# Supplementary Note: Antibody Variants Against the VapC9 PIN-like Domain

A single tryptophan marks the site studied here, on a helix beside a short loop and a run of leucines. The target is the VapC9 PIN-like domain-containing protein from Archaea; VapC proteins are typically the toxin half of toxin-antitoxin pairs. The binder is an antibody Fv, with a heavy chain (H:) and a light chain (L:).

Structures and outcomes alike are computed: each effect is read from a predicted structure and judged at its modelled interface, with nothing measured. Whether any of these designs really binds is unknown.

Target sequence: MGPSRADPMVSVLVDACGWVSLIDAGLNLDISLNEVVGMADLKITAGVKGELDALSETRGGLLLDLLYSRSEVIDSEHGHTDDALLALATQNRWPVLTVDRVLKKRLVESGCSYIEVTSGPSLRMVEA

Starting binder sequence: VH: EVQLLESGGDLIQPGGSLRLSCAASGVTSDGHISSWVRQAPGKGLEWVSIIPPFVNPRYADSVKGRFTISRDNSKNTLYLQMHSLRAEDTAVYYCARHDLRSDAFVWGKGTTVTVSS VL: DIVMTQSPSFLSASVGDRVTITCRASQGIYKNLAWYQQKPGKAPKLLIQAASTLQSGVPSRFSGSGSGTEFTLTISSLQPEDFATYYCQQQRNFSLTFGQGTKVEIK

A model of the two together, with the target as the first chain:
Amino acid sequence: MGPSRADPMVSVLVDACGWVSLIDAGLNLDISLNEVVGMADLKITAGVKGELDALSETRGGLLLDLLYSRSEVIDSEHGHTDDALLALATQNRWPVLTVDRVLKKRLVESGCSYIEVTSGPSLRMVEA
Amino acid sequence: EVQLLESGGDLIQPGGSLRLSCAASGVTSDGHISSWVRQAPGKGLEWVSIIPPFVNPRYADSVKGRFTISRDNSKNTLYLQMHSLRAEDTAVYYCARHDLRSDAFVWGKGTTVTVSS
Amino acid sequence: DIVMTQSPSFLSASVGDRVTITCRASQGIYKNLAWYQQKPGKAPKLLIQAASTLQSGVPSRFSGSGSGTEFTLTISSLQPEDFATYYCQQQRNFSLTFGQGTKVEIK
């Protein structure tokens, strides 16, 4: 369902801390992203998936299963999670959903956008 | 605070069809996980079907091909379309809706389906 | 599907007793397990979410523990209003399977 080929989908890389922050804020991933970027094509790296699997003891399995159902798991040349996210964001010009201050700084320095969780609560795109 | 009310339960013959409805009040309608659970007389709870937002529904093996879960977000209503009903489908059917804040399901009061010749 | 197995199926106890119900999953589900109480003619009531998180309004005599494949619901001092059937439910994936239930009777 949803928009067809008439609307461009925006690919969004999802960092584990970004997803956790969004859930802790009581936001729905799909609804919140739609308000910021429209139709979103969600991507997670194998490293992020590993971090999320480790967190399932504390964050509810259904919300994780929904994320996995909606996401493409993509490979990266980099072993380190933040390096993989930065490389993919830089190569493809994809925004990253994250709240990690160090990664945000690296993204901005590389001309990349990020999406963060605000105190509203809501999501906000910070464009490069 | 969400409230769920099921309807459409009835007495029906084997092979018949029936559509259950679950009206939700006090909620926004999009982006929620919804489910049907049933309980046969004197038996335990059995998961029947689930419809997450934006992804395909899932079904228990016992009802695949016979039951279809759907929703109409404009009416804030969840449906269970049942075909080829069997005696073993006799049960109280509950709808359940995932509440994002509590990460838990809110349950309706149930509607009774009896399949008997 | 993840198969959930409860034991015992039936339990008779006196007011004040400590009651323990166990639930086993056929595969690891981390802490993605809920416990429900159901009285005749009523919808199930959530007692515990995420294996150990007690829900608002649920008496503190109820507690849950476990992770992975083994889970326990404990009632520290059984009260007359605790007569009910108790169910575990896995919430690791969308198949949402339940245990068979444990009927608790008060002597």
């Amino acid at each position: 369902m949803g928009p067809s080929r008439a609307d461009p989908m925006v690919s969004v890389l999802v960092d584990a801390c970004g997803w956790v922050s969004l859930i802790d804020a009581g936001l729905n991933l799909d609804i919140s992203l739609n308000e910021v970027v429209g139709m979103a094509d969600l991507k997670i790296t194998a490293g992020v998936k590993g971090e999320l699997d480790a967190l399932s003891e504390t964050r509810g399995g259904l919300l994780l299963d929904l994320l996995y159902s909606r996401s493409e798991v993509i490979d990266s040349e980099h072993g380190h999670t933040d390096d993989a996210l930065l490389a993919l964001a830089t190569q493809n010009r994809w925004p990253v959903l994250t709240v990690d201050r160090v990664l945000k700084k690296r993204l901005v320095e590389s001309g990349c956008s990020y999406i963060e969780v605000t105190s509203g609560p809501s999501l906000r795109m910070v464009e490069a | 605070e969400v409230q769920l009310l099921e309807s459409g339960g009835d007495l029906i013959q084997p092979g018949g069809s029936l559509r259950l409805s679950c009206a939700a009040s006090g909620v926004t309608s999009d982006g929620h996980i919804s489910s049907w659970v049933r309980q046969a007389p004197g038996k335990g709870l059995e998961w029947v079907s689930i419809i997450p937002p934006f992804v395909n529904p899932r079904y228990a093996d016992s009802v695949k091909g016979r039951f279809t879960i759907s929703r109409d977000n404009s009416k804030n209503t969840l449906y269970l379309q049942m075909h080829s009903l069997r005696a073993e489908d006799t049960a109280v059917y509950y709808c359940a809706r995932h509440d994002l804040r509590s990460d838990a399901f809110v349950w309706g009061k149930g509607t009774t389906v009896t399949v008997s010749s | 599907d993840i198969v959930m197995t409860q034991s015992p199926s039936f339990l008779s106890a006196s007011v004040g007793d400590r009651v323990t119900i166990t639930c086993r999953a056929s595969q690891g589900i981390y802490k993605n397990l809920a416990w429900y109480q159901q009285k005749p003619g009523k919808a199930p009531k959530l007692l515990i979410q995420a294996a150990s998180t007690l829900q608002s309004g649920v008496p503190s005599r109820f507690s849950g523990s476990g992770s992975g494949t083994e889970f326990t619901l404990t009632i520290s001092s059984l009260q007359p209003e605790d007569f009910a059937t108790y169910y575990c439910q896995q919430q690791r994936n969308f198949s949402l399977t339940f245990g068979q239930g444990t009927k608790v009777e008060i002597k």

Numbering runs sequentially along each chain, not by an antibody scheme. Residues with a prefix belong to the binder; those without belong to the target.

The tryptophan is Trp19. Near it lie the loop Gly26-Leu27-Asn28, the greasy helical residues Leu62, Leu63 and Leu66, and a charged edge with Asp53, Glu57, Arg59 and Asp65. In the starting model, the heavy chain covers the loop and part of the leucine ridge, while the light chain covers Leu62 and the acidic edge. Each variant below is compared with the parent sequence, meaning the best design so far.

## 1. H:P53E

This swap is in the second heavy-chain loop, CDR-H2, where H:Pro53 rests against Leu66. The H:P53E variant is thought to leave this binder less able to bind the target, so the parent sequence stands. The model gives no dependable contacts for H:Glu53. A likely reason is that a charged side chain suits greasy Leu66 less well than proline does.

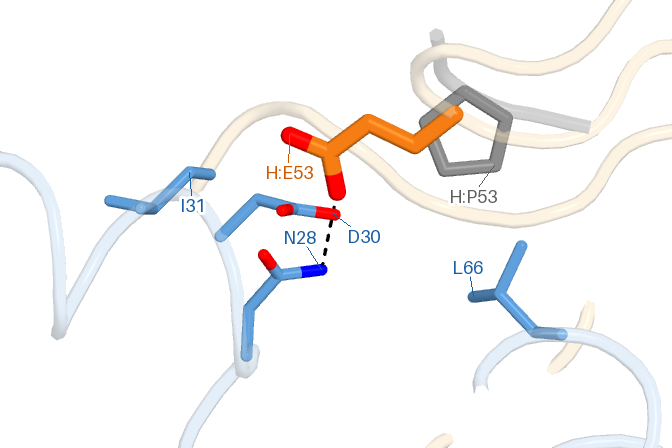
Close-up of H:P53E with target residues Asn28, Asp30 and Leu66; the old side chain is gray, the new one orange and the target's residues blue. Dashes in these pictures mark polar contacts in a single prediction; some don't hold up in repeat predictions, and the text doesn't count them.

## 2. L:N32S/L:F94I

Both swaps are in the light chain. In CDR-L1, the side chain of L:Asn32 hydrogen-bonds to the backbone of Gly61. In CDR-L3, L:Phe94 covers Leu62, Asp65 and Leu66, and its backbone hydrogen-bonds to Asp65. I'd call L:N32S/L:F94I a loser for binding the target, as a prediction, and neither swap is kept. The new contacts can't be read with confidence. Serine is shorter than asparagine and isoleucine lacks phenylalanine's ring, so either loss could matter; the pair doesn't separate them.

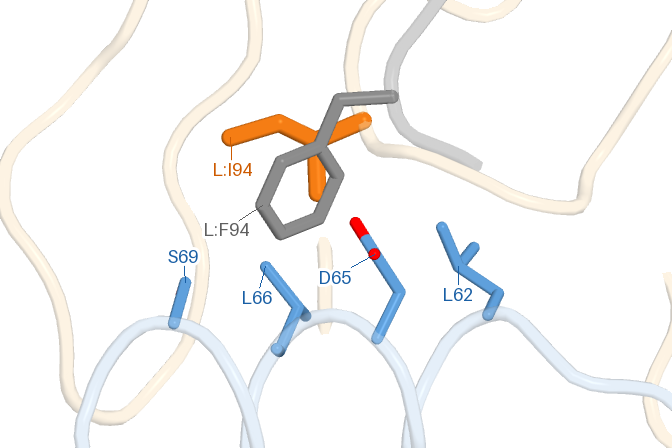
Close-up of L:F94I with target residues Leu62, Asp65 and Leu66.

## 3. H:I33P/H:L100R

H:Ile33, in CDR-H1, makes only a marginal contact with Leu62. H:Leu100, in CDR-H3, is more deeply involved, nestling against Gly26, Leu27, Asn28 and Leu63. With H:I33P/H:L100R in place, predicted binding to the target is much weaker than for the parent sequence, which is retained. No trustworthy arrangement emerges for either new residue. Arginine brings charge and bulk to a largely greasy contact, a plausible cause, though proline's rigidity in CDR-H1 could contribute as well.

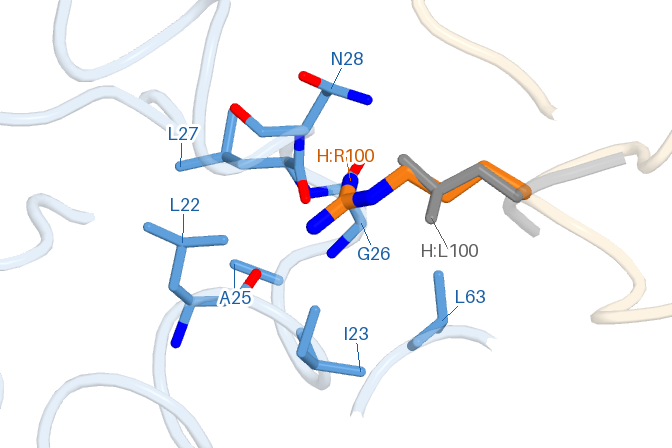
Close-up of H:L100R, laid onto the earlier design's pose, with target residues Gly26, Leu27, Asn28 and Leu63.

## 4. H:D30N/L:N32Y

H:Asp30, in CDR-H1, just reaches Ile31. L:Asn32 again contributes its side-chain hydrogen bond to the backbone of Gly61. H:D30N/L:N32Y may render the binder, relative to the parent sequence, far less potent at binding the target, by prediction, and it is dropped. The modelled contacts are too uncertain to interpret. Tyrosine is much larger than asparagine and may not fit in its place, but the heavy-chain swap came with it, so the blame can't be assigned.

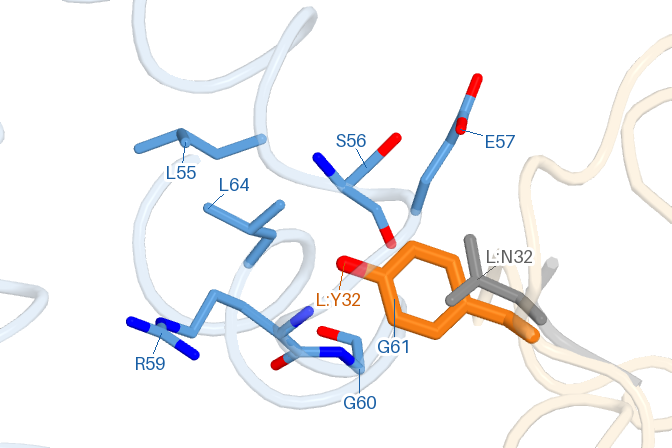
Close-up of L:N32Y, laid onto the earlier design's pose, with target residues Ser56, Glu57, Gly60 and Gly61.

## 5. H:I33A/L:N32D

This variant trims H:Ile33, with its marginal touch on Leu62, and turns L:Asn32, bonded to the backbone of Gly61, into an acid. In the event of H:I33A/L:N32D, affinity for the target will probably decrease, and by a large margin; the parent sequence is unchanged. Neither replacement has a contact pattern that can be relied on. The new negative charge would sit near acidic Glu57, which may be unfavorable, but the smaller H:Ala33 could also play a part.

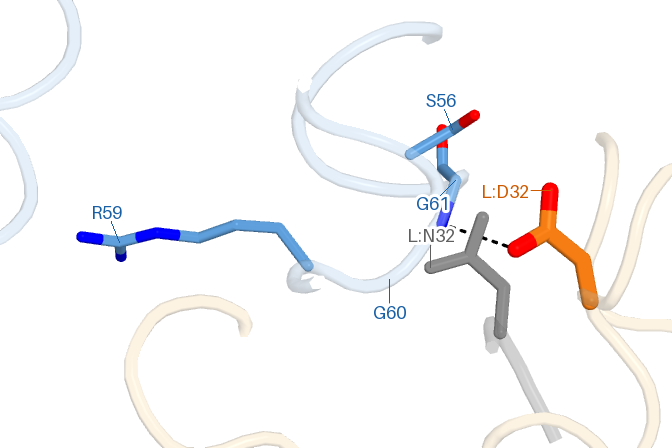
Close-up of L:N32D, from the double variant, with target residues Ser56, Arg59, Gly60 and Gly61.

## 6. H:F105L/L:Y30W

H:Phe105, in CDR-H3, lies against Leu62. L:Tyr30, in CDR-L1, covers Ser56 and Glu57. With H:F105L/L:Y30W in place, predicted binding rises, and both swaps carry forward into a new parent sequence. L:Trp30 now sits against Asp53, while H:Leu105 has no lasting contact of its own. Elsewhere, H:Ile33 settles on Leu62 and H:Phe54 moves from Asp30 to Asn28 and Leu29, while H:Gly31 and H:His98 lose contacts. The gain may come from this wider resettling, and it can't be credited to either swap.

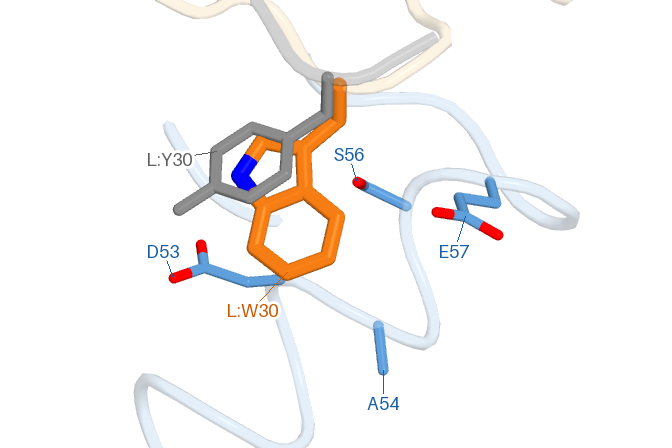
Close-up of L:Y30W, with the old binder laid onto the new pose, and target residues Asp53, Ser56 and Glu57.

## 7. H:A104I

H:Ala104 is in CDR-H3 and has no lasting contact with the target. The H:A104I variant is thought to leave this binder much less able to bind the target, and the alanine stays. The model doesn't settle on a believable position for H:Ile104. The contacts don't explain the size of the drop; one possibility is that the bulkier side chain disturbs the loop around it.

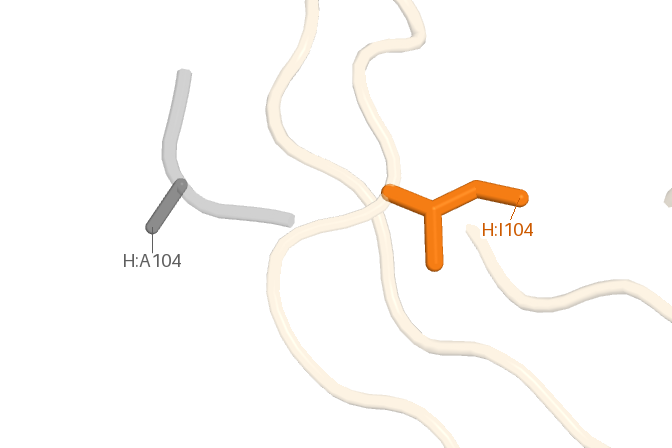
Close-up of H:A104I, laid onto the earlier design's pose; no target residue is close enough to be drawn.

## 8. L:R92H

L:Arg92, in CDR-L3, forms a salt bridge with Asp53. I'd call L:R92H a clear loser for binding the target, again as a prediction, and the arginine remains. The contacts of L:His92 are unclear. Histidine is shorter and carries less positive charge at neutral pH, so a weakened pairing with Asp53 is the likely reason.

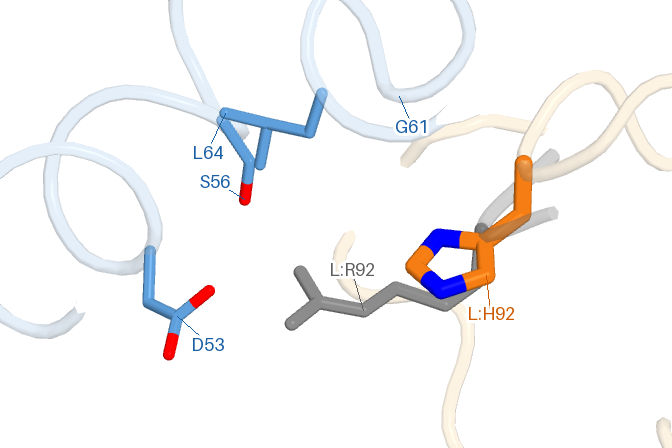
Close-up of L:R92H with target residues Asp53, Ser56 and Gly61.

## 9. L:N32D

Here the asparagine-to-aspartate swap is made alone. In the current parent sequence, the side chain of L:Asn32 hydrogen-bonds to Ser56, reaching both its backbone and its side chain. With L:N32D in place, predicted binding to the target is far weaker than for the parent sequence, which is kept. No reliable contacts can be given for L:Asp32. The two side chains are nearly the same size, so the added negative charge, close to Glu57, is the probable cause.

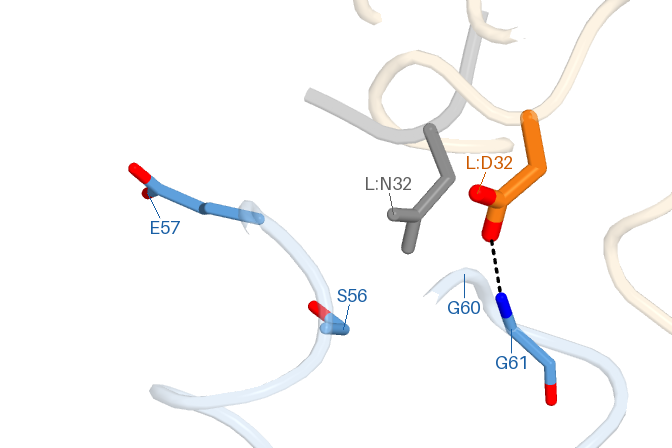
Close-up of L:N32D, made alone, with target residues Ser56, Glu57, Gly60 and Gly61.

## 10. H:G31N/L:W30Y

H:Gly31, in CDR-H1, has no lasting contact at this stage, and L:Trp30 lies against Asp53. The variant gives the first a polar side chain and returns the second to tyrosine. H:G31N/L:W30Y may render the binder, relative to the parent sequence, more potent at binding the target, by prediction, and both swaps are carried forward. H:Asn31 now hydrogen-bonds through its side chain to the backbones of Ile23 and Leu27 and touches Ile23 and Gly26. L:Tyr30 keeps its place on Asp53 and adds a hydrogen bond to it. Extra polar contacts may explain the gain, but the two swaps aren't separated.

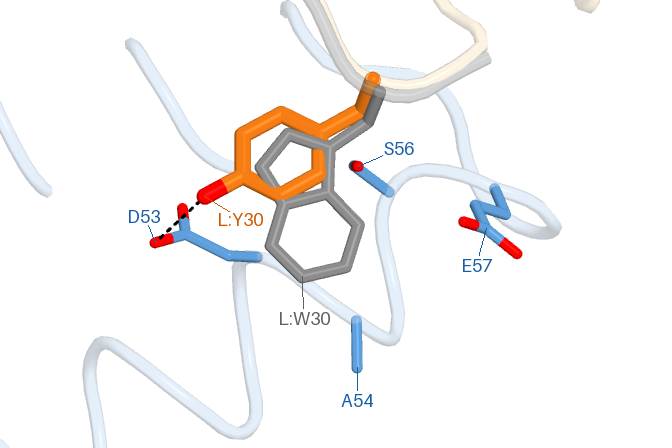
Close-up of L:W30Y with target residues Asp53, Ser56 and Glu57.

## 11. H:L100F/L:R92Y

H:Leu100 now rests on Ile23 and Leu63, with its backbone hydrogen-bonded to Arg59. L:Arg92 keeps its salt bridge with Asp53, although Lys49, of like charge, is nearby. In the event of H:L100F/L:R92Y, affinity for the target will probably decrease sharply, and the parent sequence holds. The model offers no firm contacts for either newcomer. Tyrosine can't replace arginine's charge opposite Asp53, which may account for some of the loss; the larger H:Phe100 may account for the rest.

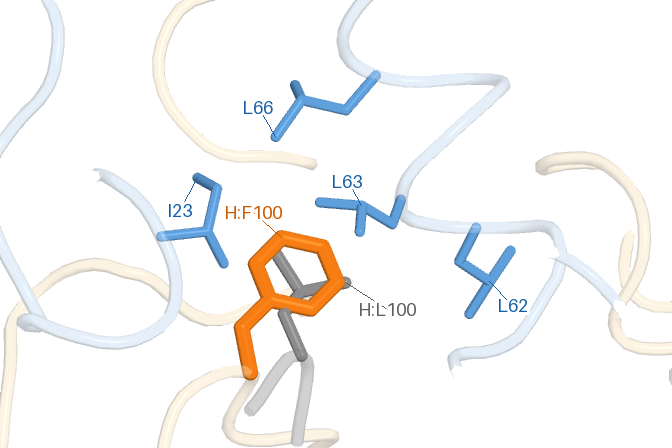
Close-up of H:L100F with target residues Ile23, Leu62, Leu63 and Leu66.

## 12. H:L100A/L:Q91S

This variant shortens H:Leu100, which still covers Ile23 and Leu63, along with L:Gln91, a CDR-L3 residue in slight contact with Gly61 and Leu62. With H:L100A/L:Q91S in place, predicted binding falls heavily, and neither swap is kept. The new contacts remain unresolved. Alanine offers much less greasy surface than leucine, a reasonable explanation, though the serine swap may add to the loss.

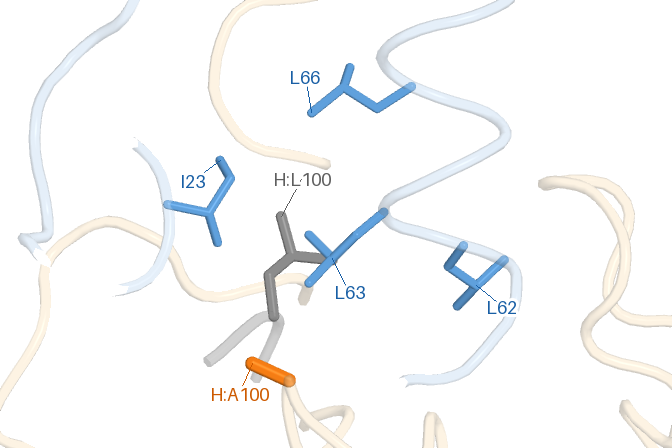
Close-up of H:L100A with target residues Ile23, Leu62, Leu63 and Leu66.

## 13. H:F54W

H:Phe54, in CDR-H2, covers Asn28, Leu29 and Leu66, and its backbone hydrogen-bonds to Arg70. The H:F54W variant is thought to leave this binder better able to bind the target, and it becomes the parent sequence. H:Trp54 keeps those contacts, extends to Trp19, Ile23 and Asp30, and adds a side-chain hydrogen bond to Asn28. H:Asn31 gives up part of its bonding in exchange, keeping Leu27. The larger aromatic surface, with a polar group within it, probably accounts for the gain.

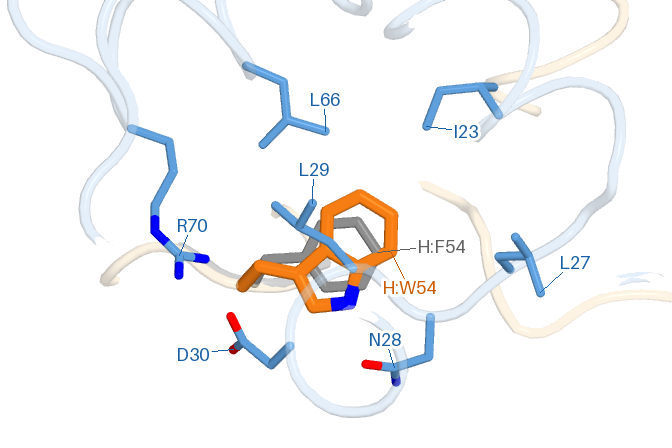
Close-up of H:F54W with target residues Ile23, Asn28, Leu29, Asp30 and Leu66.

## 14. H:D103E

H:Asp103, in CDR-H3, makes a glancing contact with Arg59 and Gly60. I'd call H:D103E neutral for binding the target, as far as prediction goes, and the aspartate is kept. The longer H:Glu103 does form a salt bridge with Arg59 and a hydrogen bond to the backbone of Gly60. However, the backbone bond from H:Arg101 to Arg59 disappears, which may offset the gain.

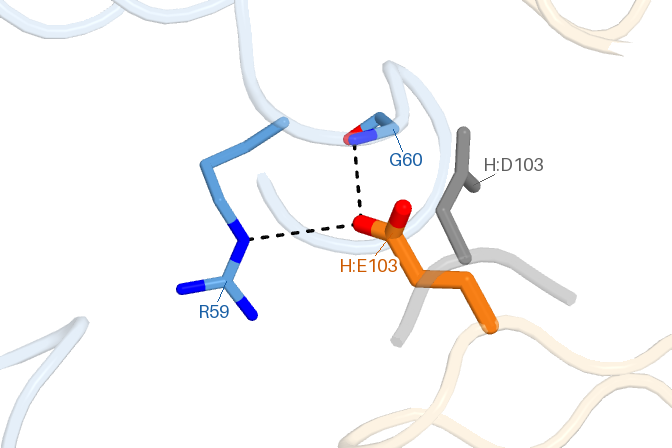
Close-up of H:D103E, made alone, with target residues Arg59 and Gly60.

## 15. H:R101K

H:Arg101, in CDR-H3, lies against Asp24, with its side chain hydrogen-bonded to that residue's backbone and its own backbone bonded to Arg59. With H:R101K in place, predicted binding to the target is about the same as for the parent sequence, which is left as it was. H:Lys101 reproduces all of these contacts. Both side chains are long and positively charged, which probably explains the tie.

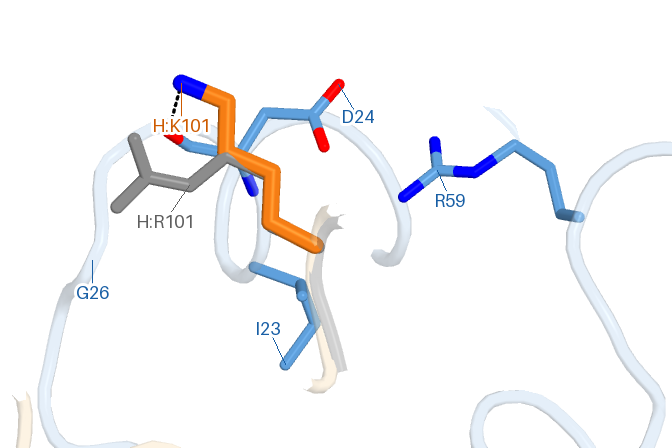
Close-up of H:R101K with target residues Asp24 and Arg59.

## 16. H:S29F/H:D103E

H:Ser29, in CDR-H1, has no lasting contact with the target, and H:Asp103 has only its glancing one. H:S29F/H:D103E may render the binder, relative to the parent sequence, less potent at binding the target, by prediction, and it isn't adopted. H:Glu103 bonds to the backbone of Gly60, but H:Trp54 loses its hydrogen bonds to Asn28 and Arg70. Since H:D103E alone is neutral against this same parent, suspicion falls on H:S29F. H:Phe29 itself doesn't settle on the target, so any harm is probably indirect.

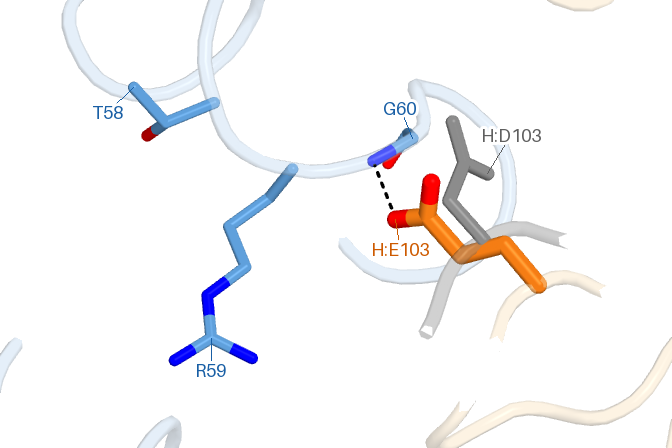
Close-up of H:D103E, from the double variant, with target residues Thr58, Arg59 and Gly60.

## The final design

The best design overall is the parent sequence set by H:F54W. It differs from the start by H:G31N, H:F54W and H:F105L; L:Tyr30 is back to its original identity. It is predicted to bind far better than the starting design.

Final binder sequence: VH: EVQLLESGGDLIQPGGSLRLSCAASGVTSDNHISSWVRQAPGKGLEWVSIIPPWVNPRYADSVKGRFTISRDNSKNTLYLQMHSLRAEDTAVYYCARHDLRSDALVWGKGTTVTVSS VL: DIVMTQSPSFLSASVGDRVTITCRASQGIYKNLAWYQQKPGKAPKLLIQAASTLQSGVPSRFSGSGSGTEFTLTISSLQPEDFATYYCQQQRNFSLTFGQGTKVEIK

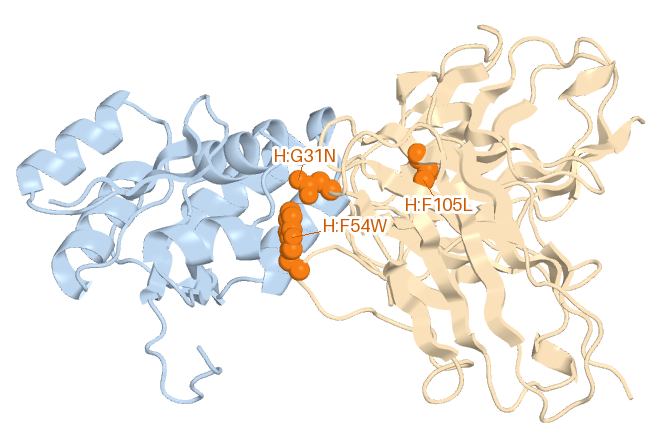
The whole final complex, with the target pale blue, the binder pale orange and the side chains that differ from the start shown as orange spheres.

## What this target wants from a binder

The predictions favor a large aromatic side chain at H:54, where tryptophan spans Trp19, the Asn28 loop and Leu66. This is the clearest gain, because the swap was made alone. Beside it, H:53 favors a compact, uncharged residue over glutamate. Asparagine at H:31 suits the exposed backbone near Leu27, though its benefit is tied to the simultaneous change at L:30.

At H:100, leucine is the safest choice against Ile23 and the leucine ridge. Arginine, phenylalanine and alanine all accompany large predicted losses, but always with a second swap. H:101 favors a long, positively charged side chain near Asp24, and arginine and lysine serve equally well.

On the light chain, L:92 favors arginine opposite Asp53, and L:32 favors asparagine near Ser56 and Gly61. An acid at L:32 is best avoided, while serine and tyrosine there appear only in losing pairs. L:30 favors an aromatic residue beside Asp53, with no clear verdict between tyrosine and tryptophan. Phenylalanine at L:94 is worth keeping, though its replacement was never tested alone.

Residues that barely meet the target still need care. The predictions favor small alanine at H:104 and probably serine at H:29, while leucine at H:105 is acceptable but unproven as a gain in itself. At H:103, a new salt bridge brings no predicted benefit: an added contact helps only if the rest of the interface holds.